Q: The target is a HEPN domain-containing protein from Prolixibacteraceae, possibly just one domain of it: MNFKTIAMEWESYYKEAADYYKTALGASEKKTLGNLVIYNVVAMSIENYMTSVLMKSGFIPEHSSISSMYRELKKNHNAPEEFHAEVRFMNRFMNFCSLEPTPEILPTDDEIKRMVSFATSLKEWTSDYLVTQP

The starting design is a 92-residue minibinder: MKLEEFKAEVKAFRKEAKEVFQNSDEDPDEYLERIQKLGAMMEDFLDNLPGDFSSDFSDDDRKEFKQMIEILEVIIRRLQSREALLILRLQQ

Here is the predicted structure of the unmutated complex.
Amino acid sequence: MNFKTIAMEWESYYKEAADYYKTALGASEKKTLGNLVIYNVVAMSIENYMTSVLMKSGFIPEHSSISSMYRELKKNHNAPEEFHAEVRFMNRFMNFCSLEPTPEILPTDDEIKRMVSFATSLKEWTSDYLVTQP
Amino acid sequence: MKLEEFKAEVKAFRKEAKEVFQNSDEDPDEYLERIQKLGAMMEDFLDNLPGDFSSDFSDDDRKEFKQMIEILEVIIRRLQSREALLILRLQQ
Repeated sequence: MNFKTIAMEWESYYKEAADYYKTALGASEKKTLGNLVIYNVVAMSIENYMTSVLMKSGFIPEHSSISSMYRELKKNHNAPEEFHAEVRFMNRFMNFCSLEPTPEILPTDDEIKRMVSFATSLKEWTSDYLVTQP
Repeated sequence: MKLEEFKAEVKAFRKEAKEVFQNSDEDPDEYLERIQKLGAMMEDFLDNLPGDFSSDFSDDDRKEFKQMIEILEVIIRRLQSREALLILRLQQ
């Protein structure tokens, strides 16, 4: 049993977010993974960055979705308003499966680049918030 | 199992995962159980594939198979991440 507070675990989420970010960036640049896989890795990076900020503040997210965590970050942590459009863009691709037996609608390479760019911006904001501020 | 049957199972897992990720408003204990069941079923599915399942696939079929394995593996990781947070929340 870990006796530490929720705040200590934020570092684990931050580290995992950075690992997922590096994986998504590398895979996007070298095309080593399919775009649906890259989308999910980027989503995990974004989710873990957001979770790290919330948990450092002593808050366990009620819903671990990108949308719900962004609303909390905007409300209580001064997250940039410009992230809103990117959060909505990420939600367009919560389609892991079509109900139709058809070729999957996948994010394009340009759409993946936009998602990675959002993750980069979130990483920078998160680092300023967490690492440079006690 | 044949490739077409494998594809059908992958699509079913992806559909269930989408519903889990999109619908988190249910009772937390029921949601946790649903996450755990889906994760266990997906892990069991992958663990029960023979090591040489794809050995006589065409190059195109083997590429498609690899992509489907990769997406299932990342979905399992997403389910595990959601499970971990939910367990922490329920302990509070």

Where do they meet?

A: The binder's third helix runs across target Leu36, Asn40, Met44 and Glu47 toward the loop from Ile60 to Ser64. Its first helix lies against another target loop, around Met94 and Phe96. All structures and outcomes here come from computer prediction, not measurement.

Q: One variant swaps lysine 11 to isoleucine, glutamine 22 to histidine and arginine 78 to glycine. Lys11 and Gln22 only graze the target. Arg78 hydrogen-bonds to target Asn40, forms a salt bridge with Glu47 and lies against Met44 and Phe96. Does binding improve, suffer or hold?

A: It likely suffers badly, and no reliable pose emerges. Glycine supplies none of arginine's contacts and tends to weaken helices, though three swaps share the blame.

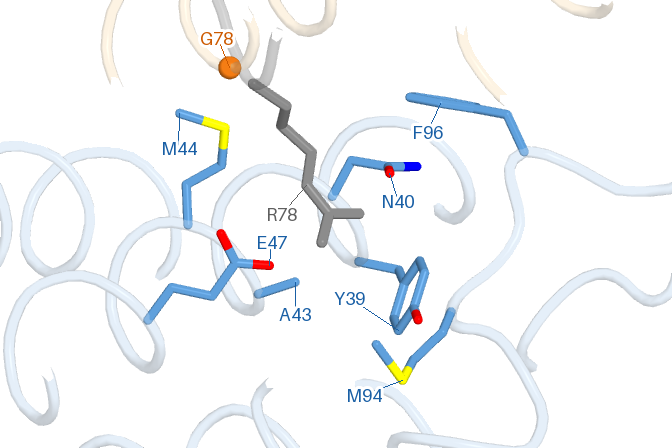
Arginine 78 to glycine, with the old side chain gray, the new one orange and target residues, including Asn40 and Glu47, blue. In every panel, a dashed line is a polar contact in that particular model; the text goes by what most predictions agree on, which may be fewer bonds.

Q: Take lysine 18 to arginine with leucine 88 to phenylalanine. Lys18 rests on target Asn95 and Phe96, Leu88 on Glu9 and Ile60. Is binding expected to be kept, gained or lost?

A: Lost, by a wide margin. The model cannot place the binder confidently, so contacts offer no explanation.

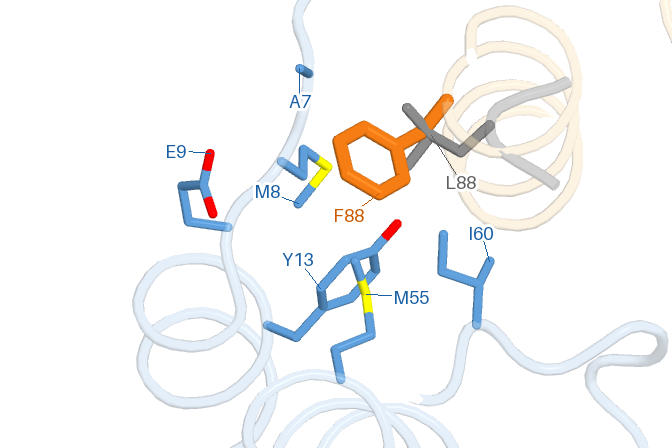
Leucine 88 to phenylalanine, near target Glu9, Met55 and Ile60.

Q: Now pair leucine 88 to phenylalanine with aspartate 25 to asparagine. Asp25 brushes target His63. Is that enhancing, neutral or detrimental?

A: Strongly detrimental in the prediction, again without a dependable pose. Phe88 is common to both variants, suggesting that a rigid ring fits poorly near target Ile60.

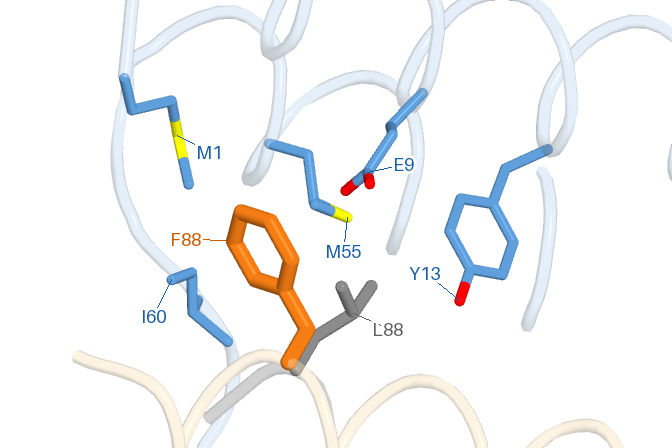
Leucine 88 to phenylalanine, with target Tyr13, Met55 and Ile60.

Q: Is it deleterious to swap glutamine 22 to threonine, serine 24 to glycine and arginine 78 to glutamate? Gln22 grazes target Met94, Ser24's backbone hydrogen-bonds to His63, and Arg78 pairs with Glu47.

A: Yes, severely so by prediction, with no trustworthy pose. Glu78 would face target Glu47, plausibly turning attraction into repulsion.

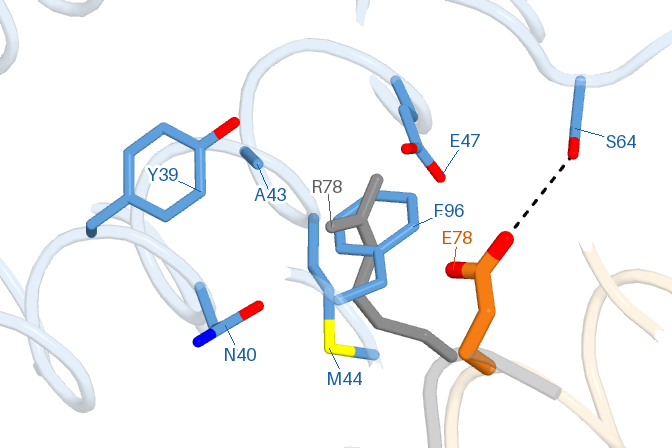
Arginine 78 to glutamate, beside target Asn40, Met44 and Glu47.

Q: Say whether serine 24 to glutamate with isoleucine 71 to leucine raises binding. Ser24 has that bond to target His63, and Ile71 sits on Leu36 and Val37.

A: It is predicted to, and this variant becomes the current lead. Glu24 lies against target His63 and hydrogen-bonds to Ser64's side chain and the backbone of Ser64 and Ser65, while Leu71 keeps Leu36. A longer side chain ending in a carboxylate probably suits this donor-rich loop, though neither swap appears alone.

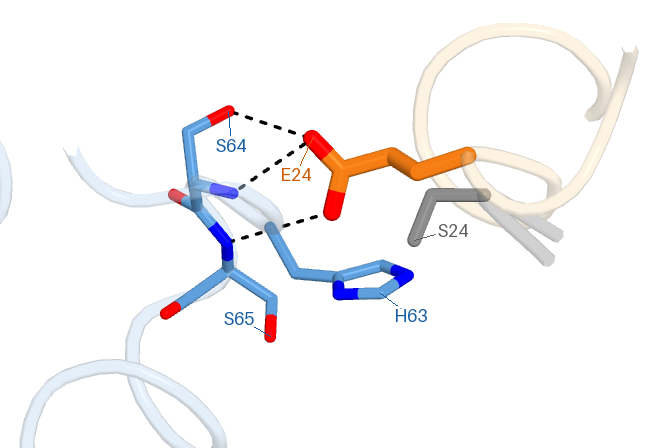
Serine 24 to glutamate, at target His63, Ser64 and Ser65.

Q: Estimate the effect of aspartate 47 to asparagine, valine 74 to glycine and leucine 79 to methionine in the binder. Only Val74 steadily touches the target, at Val37 and Asn40.

A: Binding is likely much impaired, and the pose is uncertain. Glycine may leave a cavity and loosen the third helix.

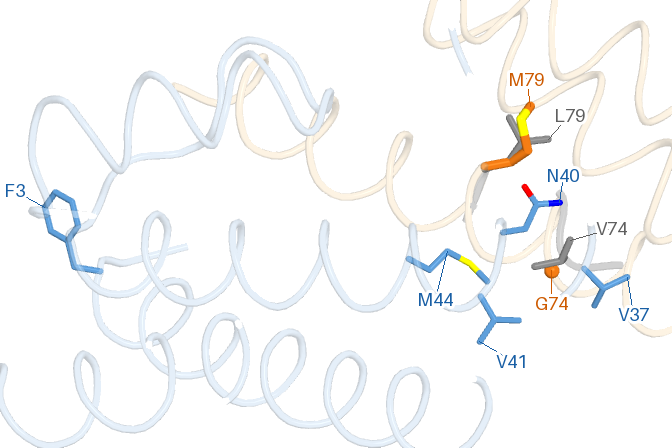
Valine 74 to glycine and leucine 79 to methionine, with target Val37, Asn40 and Met44.

Q: What is expected from arginine 78 to tyrosine with isoleucine 87 to valine? Arg78 engages target Asn40, Met44 and Glu47, while Ile87 has no steady contact.

A: A large loss of binding is likely. Tyr78 retains only target Met44, and binder Arg82 also loses its bridge to Glu47. Leaving that acid without these partners is probably costly.

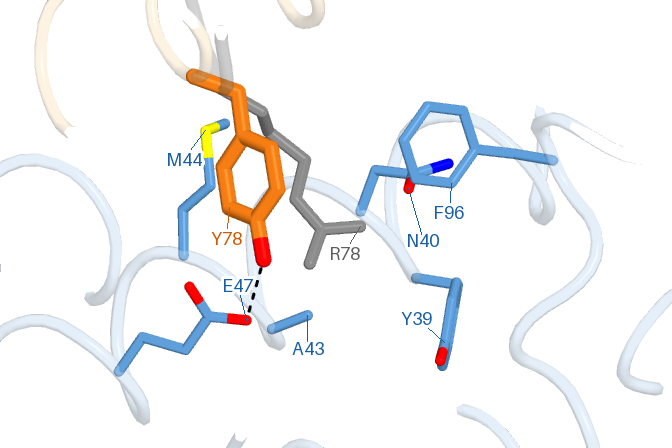
Arginine 78 to tyrosine, among target Asn40, Met44 and Glu47.

Q: How would you classify arginine 78 to glutamine with arginine 82 to leucine? Both arginines pair with target Glu47, and Arg82 also hydrogen-bonds to Ser64.

A: As highly detrimental to predicted affinity, with no convincing pose. Both positive charges facing target Glu47 are gone, the likely cause.

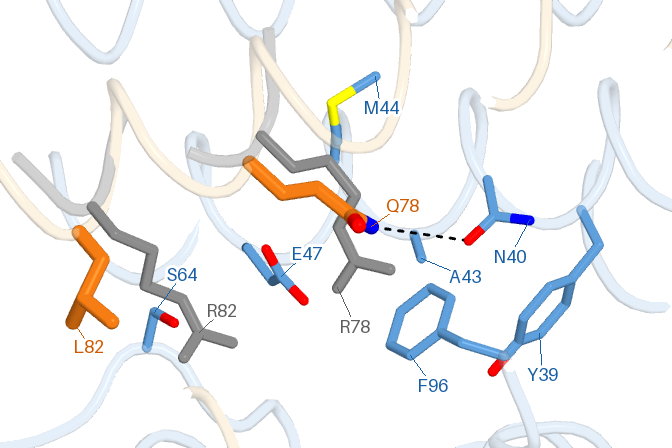
Arginine 78 to glutamine and arginine 82 to leucine, near target Asn40, Glu47 and Ser64.

Q: Is lysine 18 to arginine with isoleucine 35 to tyrosine harmful? Lys18 now touches target Asn95 and Cys97; Ile35 has no regular partner there.

A: Yes, predicted binding falls. Arg18 reaches target Met94 and Phe96 and pairs with Glu104, but Tyr35 grazes Ser64, and binder Arg82 loses its hydrogen bond to that serine. Disturbing this loop may outweigh the new salt bridge.

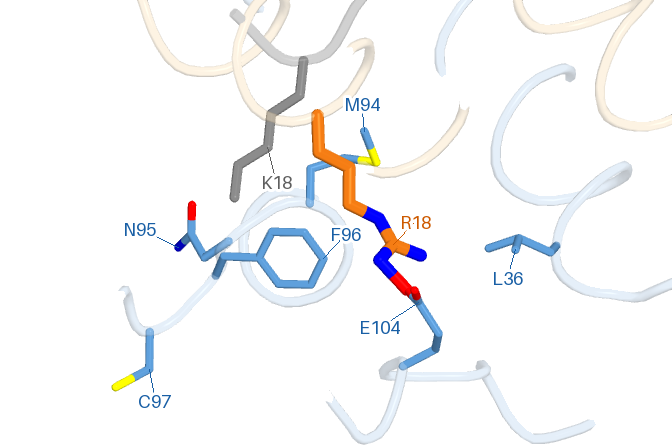
Lysine 18 to arginine, near target Met94, Phe96 and Glu104.

Q: Does leucine 71 to isoleucine with arginine 77 to tryptophan raise binding? Leu71 touches target Leu36, and Arg77 touches Met44.

A: It doesn't; modelled binding drops sharply. Ile71 adds target Val37 and Trp77 adds Tyr20, yet binder Arg82 loses its bridge to Glu47. Since the starting design has Ile71, the bulky tryptophan is the likelier problem.

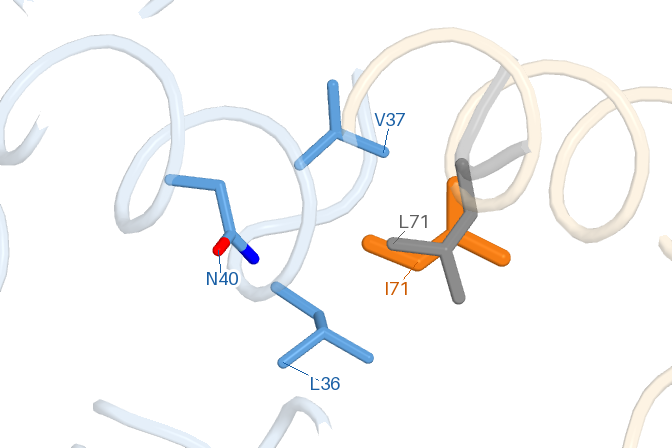
Leucine 71 to isoleucine, against target Leu36 and Val37.

Q: Estimate lysine 15 to arginine, glutamine 22 to aspartate and leucine 85 to glutamine. Lys15 touches target Leu99, Gln22 skims Met94 and Asn95, and Leu85 rests on Pro61.

A: They likely impair binding greatly, leaving no reliable pose. Polar glutamine may be a poor partner for the proline ring, but its role isn't isolated.

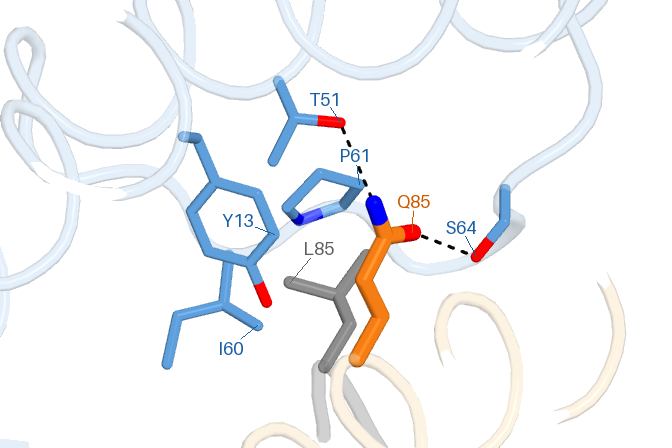
Leucine 85 to glutamine, near target Thr51, Ile60 and Pro61.

Q: Would lysine 15 to arginine with arginine 89 to lysine keep, gain or lose binding? Lys15 meets target Leu99; Arg89 lies on Ile60 and Glu62, hydrogen-bonding to the latter's backbone.

A: It is likely to keep it. Arg15 has no steady contact and Lys89 retains only target Ile60, so the lost contacts seem dispensable. The current lead stays.

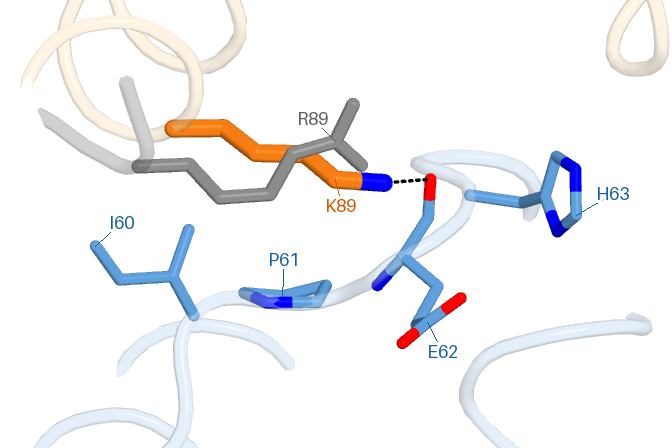
Arginine 89 to lysine, beside target Ile60 and Glu62.

Q: Classify glutamine 22 to leucine, leucine 79 to isoleucine and arginine 82 to serine. Gln22 grazes the target, Leu79 has no steady contact, and Arg82 bonds to Glu47 and Ser64.

A: Detrimental, according to the model. Leu22 and Ile79 add no firm contact, and Ser82 only brushes target Ser64. Serine is probably too short, and it has no charge to offer Glu47.

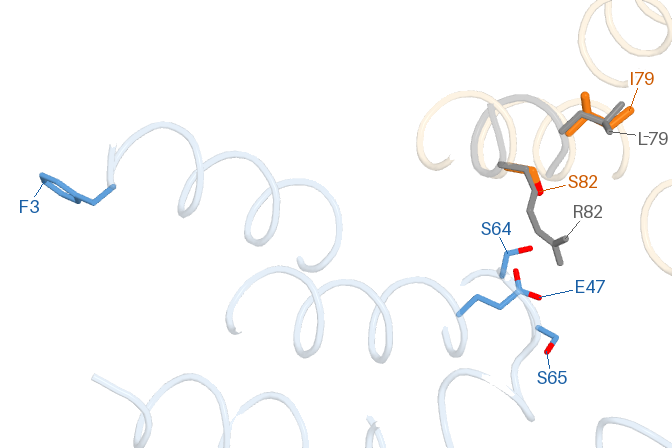
Arginine 82 to serine and leucine 79 to isoleucine, with target Glu47, Ser64 and Ser65.

Q: Is arginine 14 to tyrosine with arginine 82 to lysine deleterious? Arg14 touches target Cys97 and hydrogen-bonds to Phe96's backbone; Arg82 holds Glu47 and Ser64.

A: No; it is predicted to be highly advantageous, and becomes the current lead. Tyr14 lies against target Leu36 and Glu104 and hydrogen-bonds to Asn40. Lys82 bonds to Ser64's side chain and backbone. Tyrosine's ring and hydroxyl plausibly suit this mixed nonpolar and polar patch, while lysine preserves the charge, but credit belongs to the pair.

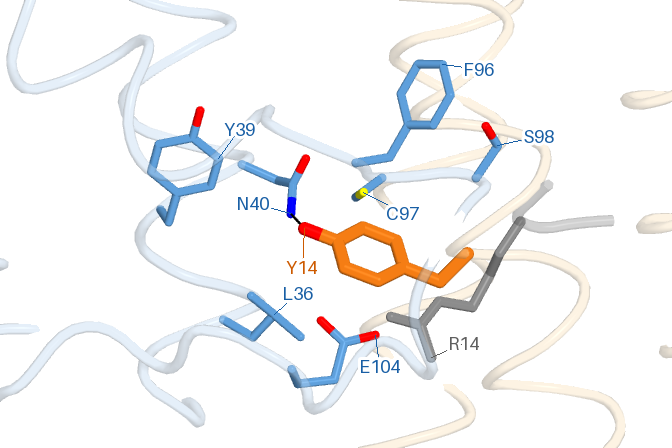
Arginine 14 to tyrosine, with target Leu36, Asn40, Phe96 and Glu104.

Q: Say whether leucine 71 to phenylalanine, arginine 77 to lysine and leucine 85 to tyrosine raise binding. Leu71 touches target Leu36, Arg77 touches Met44, and Leu85 sits among Thr51, Ile60 and Pro61.

A: They don't; predicted binding is far lower. Phe71 keeps target Leu36, Lys77 adds Tyr20, and Tyr85 trades Thr51 for Ser64 and a bond to Pro61's backbone. Binder Tyr14 and Glu24 lose hydrogen bonds to target Asn40 and Ser65, so the larger rings may shift the whole fit.

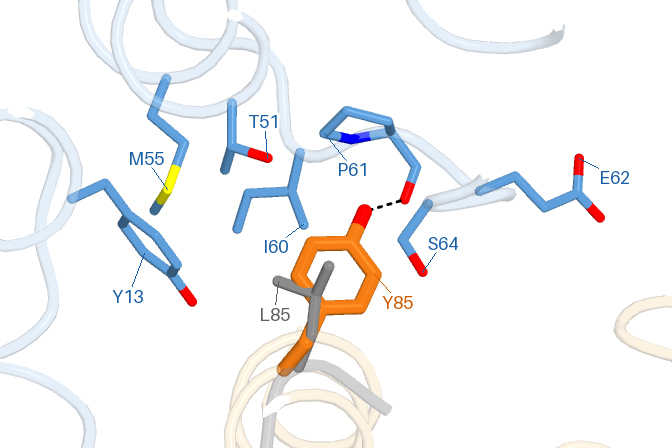
Leucine 85 to tyrosine, near target Thr51, Ile60, Pro61 and Ser64.

Q: Estimate alanine 12 to lysine, glutamine 22 to alanine and leucine 88 to methionine. Ala12 has no steady contact, Gln22 now hydrogen-bonds to target Met94's backbone, and Leu88 touches Met1.

A: They likely improve binding, and this becomes the current lead. Lys12 and Ala22 make no lasting contact, but Met88 settles on target Met55 and Ile60, and binder Glu24 gains a bond to target Ser68. Flexible methionine may fit where phenylalanine's ring does not, though the other swaps could contribute.

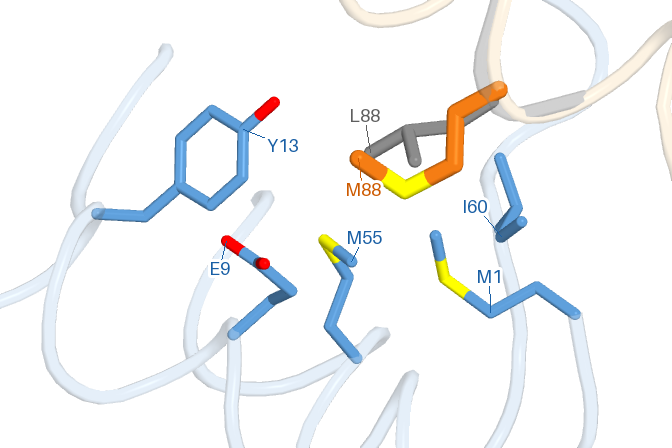
Leucine 88 to methionine, near target Met1, Met55 and Ile60.

Q: What is expected of lysine 18 to asparagine with arginine 89 to valine? Lys18 rests on target Met94, Arg89 on Ile60 and Glu62.

A: Binding is likely to hold, so the current lead stays. Asn18 only skims target Phe93, Met94 and Phe96, while Val89 keeps both neighbours. Neither positive charge appears essential.

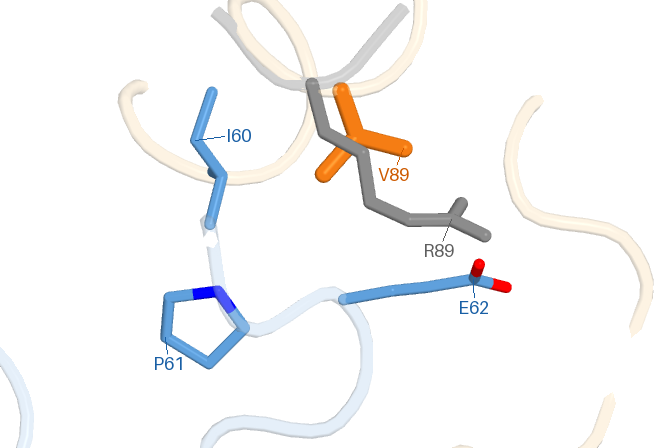
Arginine 89 to valine, beside target Ile60 and Glu62.

Q: Classify arginine 89 to valine paired with glutamine 67 to glutamate. Gln67 grazes target Gly34 and Val37.

A: Neutral in the prediction, leaving the current lead in place. Glu67 just brushes target Val37, probably too peripheral to matter, and Val89 again covers Ile60 and Glu62.

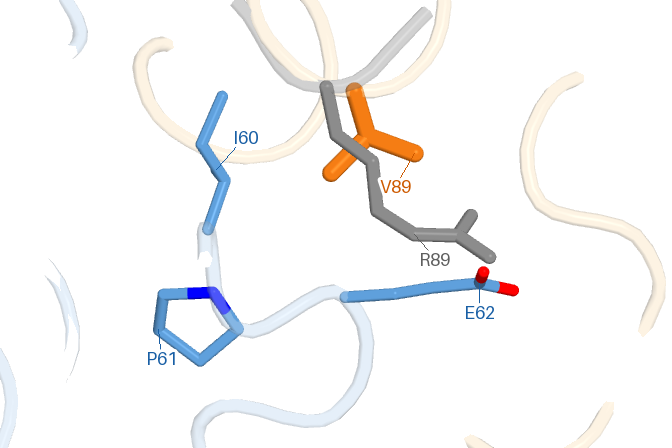
Arginine 89 to valine, along target Ile60, Pro61 and Glu62.

Q: Is it deleterious to swap glutamate 24 to asparagine, leucine 71 to isoleucine and arginine 78 to leucine? Glu24 bonds to target Ser64, Ser65 and Ser68, Leu71 covers Leu36 and Val37, and Arg78 holds Asn40 and Glu47.

A: Yes, the predicted loss is large, with no credible pose. Asparagine is shorter and uncharged, and leucine's side chain cannot hydrogen-bond, so two polar anchors probably weaken together.

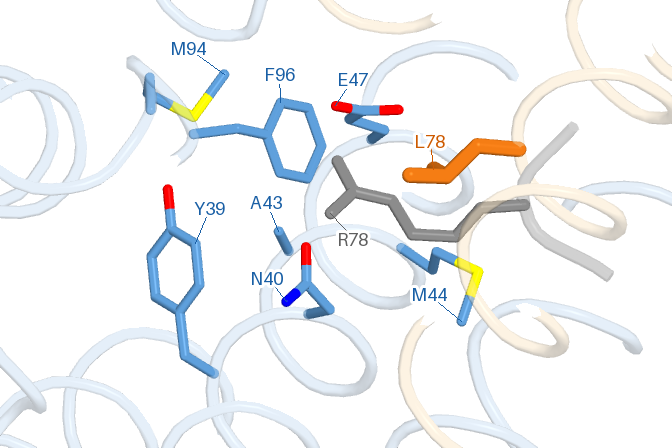
Arginine 78 to leucine, among target Asn40, Met44 and Glu47.

Q: Which design is best overall?

A: The current lead, carrying Lys12, Tyr14, Ala22, Glu24, Leu71, Lys82 and Met88. It is predicted to bind far better than the start, with a confidently modelled interface: MKLEEFKAEVKKFYKEAKEVFANEDEDPDEYLERIQKLGAMMEDFLDNLPGDFSSDFSDDDRKEFKQMIELLEVIIRRLQSKEALLIMRLQQ

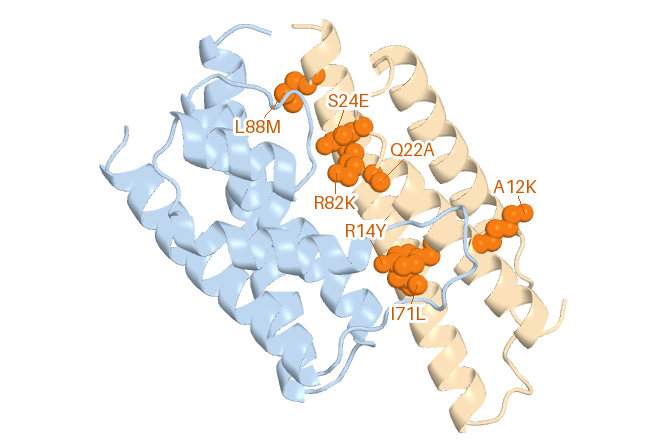
The final complex, with the target pale blue, the binder pale orange and side chains that differ from the start as orange spheres.

Q: What does this target want from a binder?

A: The predictions favor positive charges at binder positions 78 and 82, both paired with target Glu47 in the best design. Arg78 also bonds to Asn40, and every variant replacing it fares far worse, though always alongside other swaps. Position 82 takes arginine or lysine, reaching target Ser64. Glutamate at 24 suits the target's serine-rich loop, and tyrosine at 14 suits its Leu36 and Asn40.

Around these, the predictions favor nonpolar side chains without rings: Leu71 on target Leu36 and Val37, Val74 on Asn40, Leu85 on Thr51 and Pro61, and Met88 on Met55 and Ile60. Binder positions 15, 67 and 89 tolerate the swaps tried, and 18 accepts asparagine. The changes to avoid, judging from combined swaps, are removing the charges facing target Glu47, putting glycine at binder 74 or 78, and adding polar glutamine at 85 or aromatic rings at 71, 77, 85 or 88.